The surface covered here is a mostly greasy patch on a thioredoxin domain-containing protein from Trichosporonaceae. Aromatic and small hydrophobic side chains from its helices and loops sit at the centre, with a few charged and polar groups around them. The binder is a 65-residue minibinder that lays two helices and its C-terminal tail across this patch. Everything said here about structure or binding is computed; none of it has been measured in a lab.

Target sequence: MSFLVRALPTRTLAFARTTPRVVPFAMAARSLQTAAQAKAGDKIPSIPVKVDAMDKRVDFSSLPGKNIIVTVPGAFTPTCSSQVPGFIADVDKFKAKGVDGIYVVSVNDLFVVNAWKKAMHAPESMKFVADDQCELTHALGTVLDVTAGLGGLRCKRTVIVIQDGKIVDIVVEGDSSKSIDTTADNILAKL

Starting binder sequence: GRREEIERELIRLYEENKDRLSADNLASVISREARARGFNMDQILEFFEFLAKQLGFKGRSFASY

Co-folded model of the target and the binder:
């Protein structure tokens, strides 16, 4: 047991023979459990993720207003780099529909995410967010195992519409290598 | 100067790996090396902008993600 474990309930019914659900401790901060996939009506998980600078975070559960979260399997990759320009082009149309912010999320480090944002020429009103520990993705239940192609776990191609932290719509591609249901035009039409 | 020398090494790193790594992994490898050589965030962003403009930034793609 790590010295950093805080009151691990090792006092389970069956001594140490039953493994309780892992409680985060310094080591277990990386011991992620994948939740059931999020659905409309859920509160979005409170998982602060990196945006803009190493000391800056966004917590989608505390964002006021209507916001759109676009989660993609990887920065700089071809389909992700063809999907995101649609959202950039339609930024003002989304704003006219009452969208306060558009957030592009990937399981990449902040340096890669920021470089990608710059390469896409995204407006300052769009944020590119690094779920670099995959914590938000696990909590949303949208983990994509692409070890063979991208070398690890990523997030499924998903668009989530939130209102004051509540998920009001969630669109998950059946095939994350394609953007069919998650295009900017399709999302805009649903608003 | 030293910055230009590091940038030449980063370009070589890009060229050596662009045919075997996905674009996001290639970007991760390059940014990690730049950080190890002392580049800050702004310098890394400037370098990726240079790569995109001068060389076109592409990695290996098996499935179009």

In the starting model, the binder's helix 2 puts A23 and A27 against target F76, with A27 also reaching V112. Beside them, D24 pairs with target R154 and N108, and N25 hydrogen-bonds to R154 and the backbone of L150. R35 lies on target F111. On helix 3, M41, I44, L45, F48 and E49 cover target F111, N114, A115 and K118. The tail ends in Y65, which fills a pocket lined by target P73, L144, V146 and L150. Each design below makes one change to the parent sequence, meaning the best design so far.

The first change is A27→S on helix 2, and it is predicted to be severely damaging. A27 packs against target F76 and V112 in the parent sequence. S27 keeps no steady contact with the target, and the binder settles into a different pose. The likely reason is that a polar hydroxyl suits this greasy spot less well than a plain methyl. The parent sequence stays as it was.

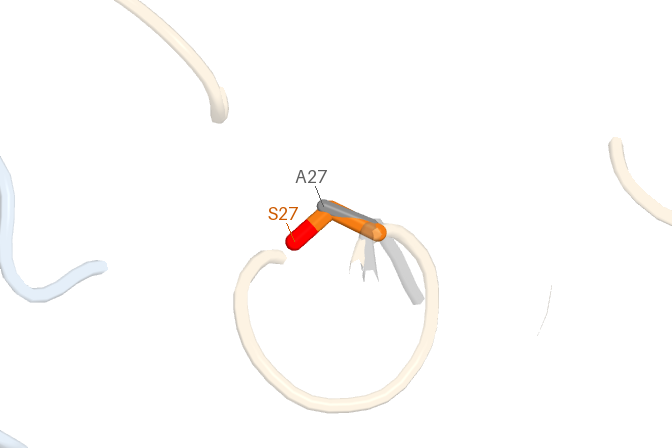
Close-up of A27→S, with the old side chain in gray, the new one in orange and the old binder laid onto the new pose; no target residue is close enough to be drawn. Dashes in these pictures mark polar contacts in a single prediction; the discussion ignores those that don't recur across predictions.

One turn earlier on the same helix, A23→E is computed to be strongly unfavorable. A23 is a small side chain resting on target F76. The model gives no trustworthy position for E23, so its contacts can't be read. A long, charged group is probably a poor swap for a methyl facing an aromatic ring. The change is dropped.

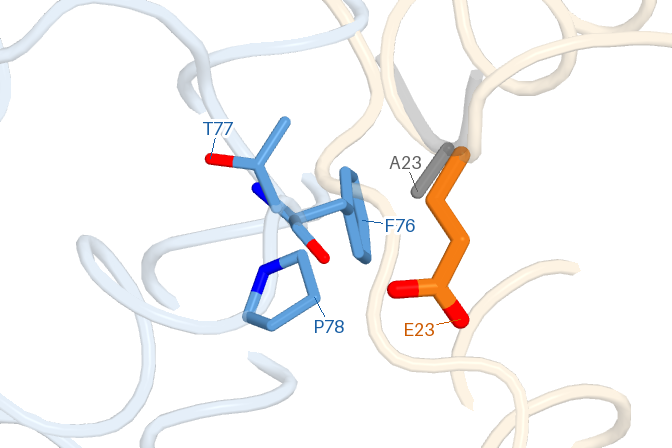
Close-up of A23→E, laid onto the earlier design's pose, with target residues F76, T77 and P78.

F48→L, on helix 3, scores below the parent sequence, a plain predicted loss. Both side chains pack against target A115, so the contact survives in name. Leucine is smaller and has no aromatic ring, which may leave this spot less well filled. F48 stays.

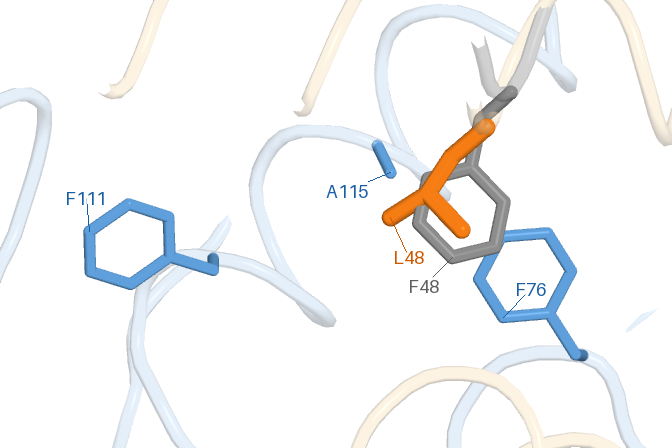
Close-up of F48→L, with target residues F76, F111 and A115.

Now R35→L, at the far end of helix 2. Predicted affinity is much lower. R35 lies along target F111, and one might expect leucine to like an aromatic neighbour too. The model doesn't place L35 reliably, though, so the contacts can't settle why it fails. Losing the positive charge is one possible cause. The arginine is kept.

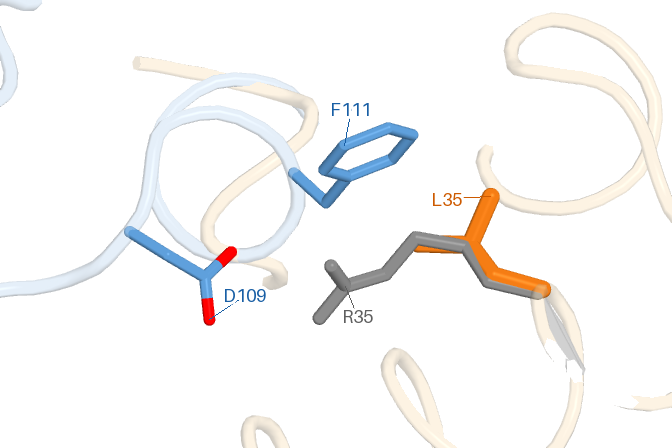
Close-up of R35→L, laid onto the earlier design's pose, with target residues D109 and F111.

F48→D returns to the helix 3 phenylalanine and is predicted to be damaging, again by a plain margin. The packing on target A115 disappears, the pose shifts, and D48 only grazes target A148. A small charged group can't replace a large hydrophobic one here, it seems. F48 stays once more.

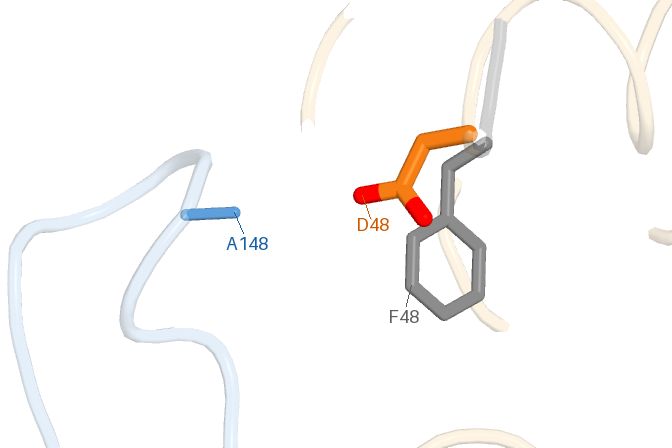
Close-up of F48→D, with the old binder laid onto the new pose and target residue A148.

S61→D, in the loop leading to the tail, is computed to be favorable and scores above the parent sequence. The contacts don't show why: both S61 and D61 make only glancing contact with target P78. The added negative charge may matter in some way the contact picture misses. D61 is carried forward.

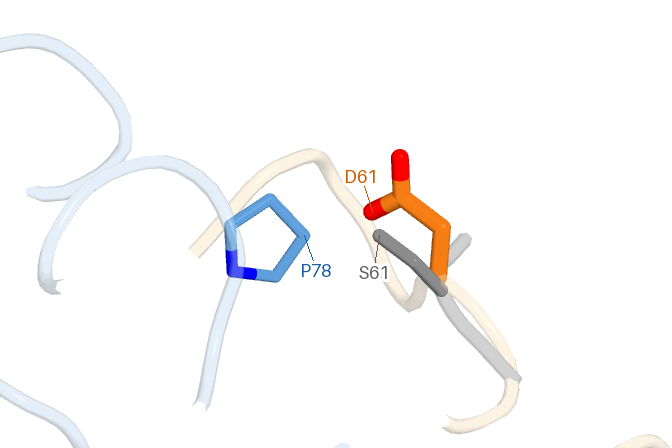
Close-up of S61→D, with target residue P78.

With D61 in place, N25→K on helix 2 brings a large predicted loss. N25 uses its side chain to hydrogen-bond with the backbone of target L150 and with R154. K25 loses both bonds and just brushes L150 and G151. Putting a positive charge near target R154 is probably unhelpful as well. The parent sequence keeps N25.

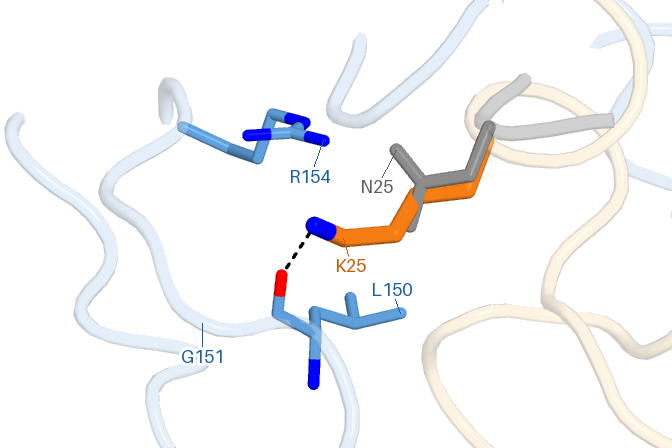
Close-up of N25→K, with target residues L150, G151 and R154.

L45→F, on helix 3, is predicted to be heavily damaging. F45 touches the same target residues as L45 did: N114, A115 and K118. What goes missing is next door, where binder E49 loses both its packing and its salt bridge with target K118. The bulkier ring may be crowding that neighbour. L45 remains.

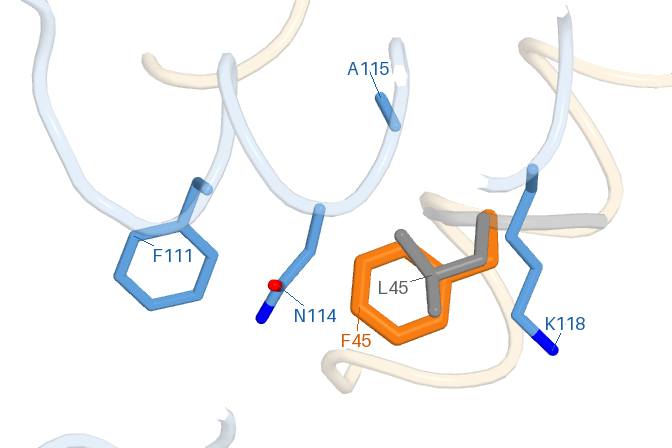
Close-up of L45→F, with target residues F111, N114, A115 and K118.

M41→R sits near the start of helix 3, and its predicted affinity falls far below the parent's. M41 packs on target L110, F111 and N114. R41 leaves all three and packs on A148 instead, in a shifted pose. A charged side chain likely fits this largely hydrophobic site worse than methionine does. M41 is retained.

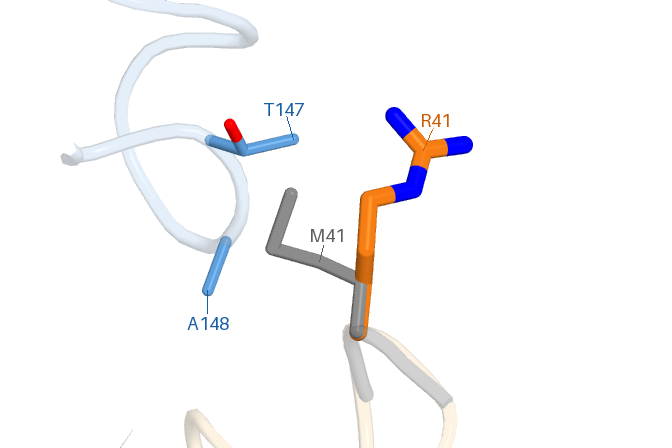
Close-up of M41→R, with the old binder laid onto the new pose and target residues T147 and A148.

A27→S comes up again, this time in the sequence carrying D61, and once more it is computed to be strongly unfavorable. A27 still packs on target F76 and V112, while S27 can't be placed with any certainty. The new background doesn't rescue it, which fits the idea that this spot disfavors added polarity. A27 stays.

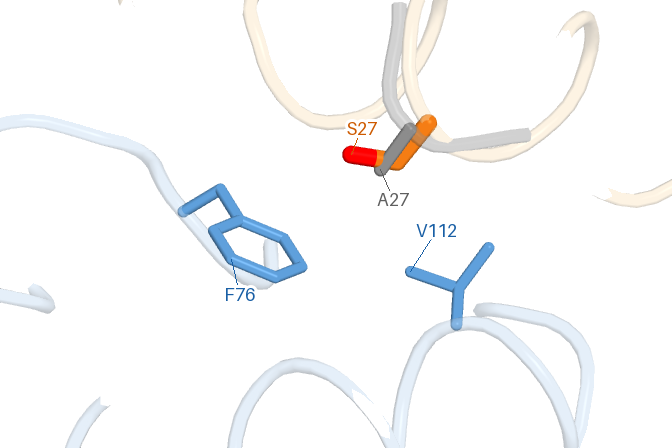
Close-up of A27→S in the sequence carrying D61, with target residues F76 and V112.

F48→I keeps position 48 hydrophobic but gives it a branched chain, and the predicted loss is large. F48 and I48 both pack on target F76 and A115. Elsewhere, binder M41 lets go of target N114. As with leucine, losing the aromatic ring is a plausible cause, but the contacts don't explain why isoleucine falls so far. F48 holds its place.

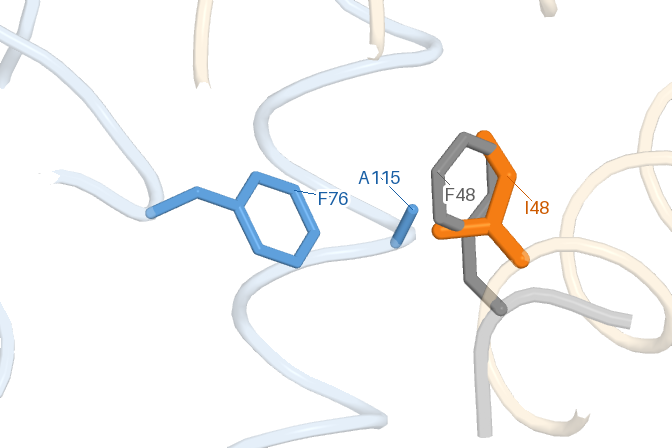
Close-up of F48→I, with target residues F76 and A115.

In the tail loop, A63→V adds only a little bulk, yet it scores far below the parent sequence. A63 and V63 each have a marginal contact with target S177, so the contacts offer no explanation. The extra size may disturb the tail, but that is a guess. A63 is kept.

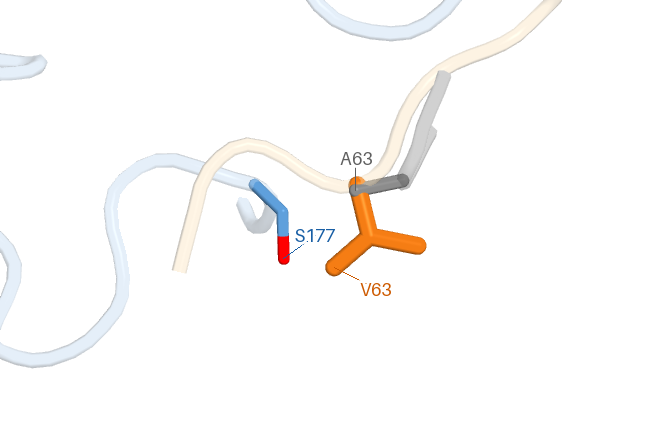
Close-up of A63→V, with target residue S177.

N25→E swaps the helix 2 amide for a negative charge, and it is predicted to be badly damaging. That may surprise, since target R154 is right there and positively charged. But N25 also bonds to the backbone of L150, and no dependable placement of E25 shows either interaction surviving. A neutral amide may simply suit this mixed site better than a charge. N25 remains.

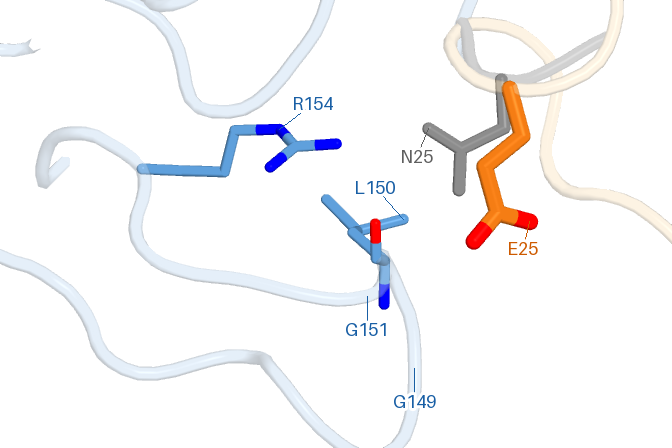
Close-up of N25→E, laid onto the earlier design's pose, with target residues G149, L150, G151 and R154.

I44→D, in the middle of helix 3, produces another large predicted loss. I44 packs against target F111, and the model can't say with confidence where D44 goes. A charged group facing an aromatic ring is likely to give up hydrophobic packing. I44 stays.

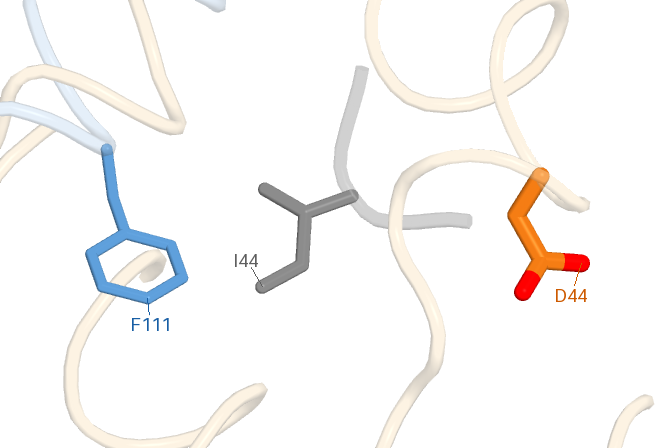
Close-up of I44→D, laid onto the earlier design's pose, with target residue F111.

L45→V trims the side chain that phenylalanine had enlarged, and predicted affinity is higher than the parent's. V45 still packs on target N114, A115 and K118, and binder S31 gains a hydrogen bond to target D109. A smaller hydrophobic group may fit better here, though the contacts can't show how S31 comes to benefit. V45 joins D61 in the parent sequence.

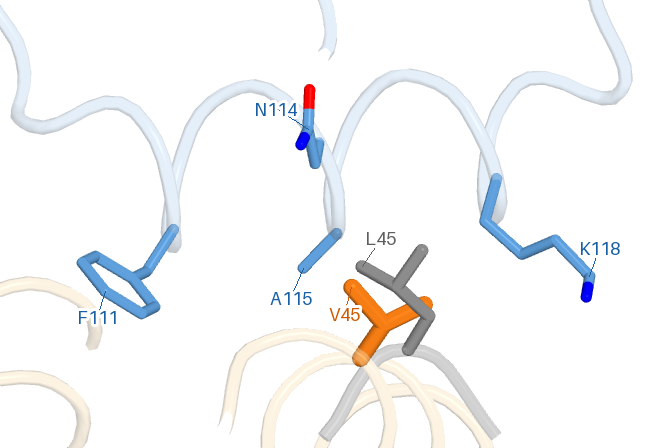
Close-up of L45→V, with target residues F111, N114, A115 and K118.

I44→M is a hydrophobic-for-hydrophobic swap, and it is computed to be unfavorable by a plain margin. M44 still packs on target F111, but binder V45 loses its packing on A115. The longer, more flexible side chain probably sits less neatly among its neighbours. I44 is kept.

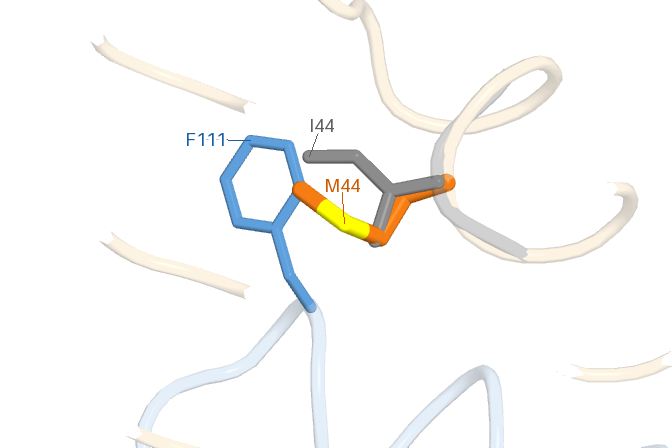
Close-up of I44→M, with target residue F111.

A52→V, toward the end of helix 3, is predicted to be advantageous. A52 has no steady contact with the target, whereas V52 lightly touches F76 and A119. That small amount of added hydrophobic surface may help, though contacts this slight are thin evidence. V52 is carried forward.

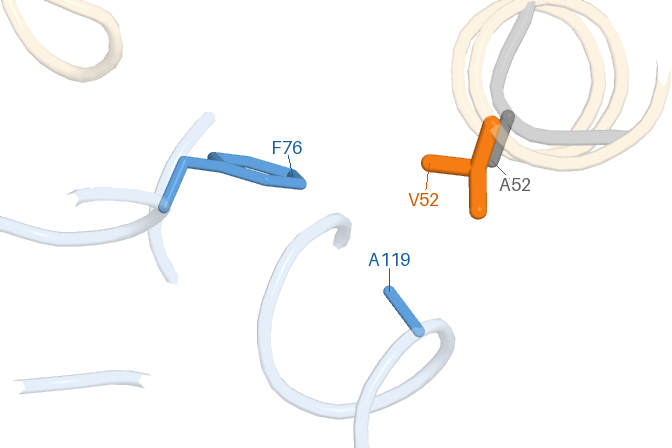
Close-up of A52→V, with target residues F76 and A119.

That makes the best design the starting sequence plus S61→D, L45→V and A52→V, with a large predicted gain over the start:

Final binder sequence: GRREEIERELIRLYEENKDRLSADNLASVISREARARGFNMDQIVEFFEFLVKQLGFKGRDFASY

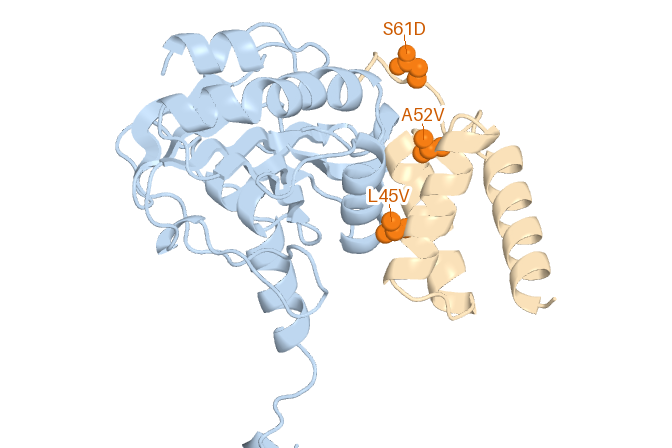
The whole final complex, with the target in pale blue, the binder in pale orange and the side chains that differ from the start shown as orange spheres.

So what does this target want from a binder? The predictions favor small, nonpolar side chains where helix 2 meets target F76: A27 fails as serine in two backgrounds, and A23 fails as glutamate. They favor keeping N25 as a neutral amide beside L150 and R154, since neither charge works there. R35 is worth keeping too; the final model pairs it with target D109, although leucine is the only replacement tried.

Helix 3 wants hydrophobic side chains of the right shape. Position 48 favors phenylalanine over leucine, isoleucine or aspartate, and position 44 favors isoleucine over methionine or aspartate. Position 45 prefers valine to leucine, and leucine to phenylalanine, so keep it compact and leave room for E49 to reach target K118. M41 should not become arginine, and a valine at 52 is a modest addition that pays off.

In the tail, D61 is favored and valine at 63 is not, both for reasons the contacts leave open. Y65 and D24 make many of the modelled contacts, but neither was varied, so their importance is inferred rather than tested. Above all, avoid putting charge into the greasy centre, and don't assume that a swap is safe because it touches the same target residues: L45→F, F48→I and I44→M all do that and still lose.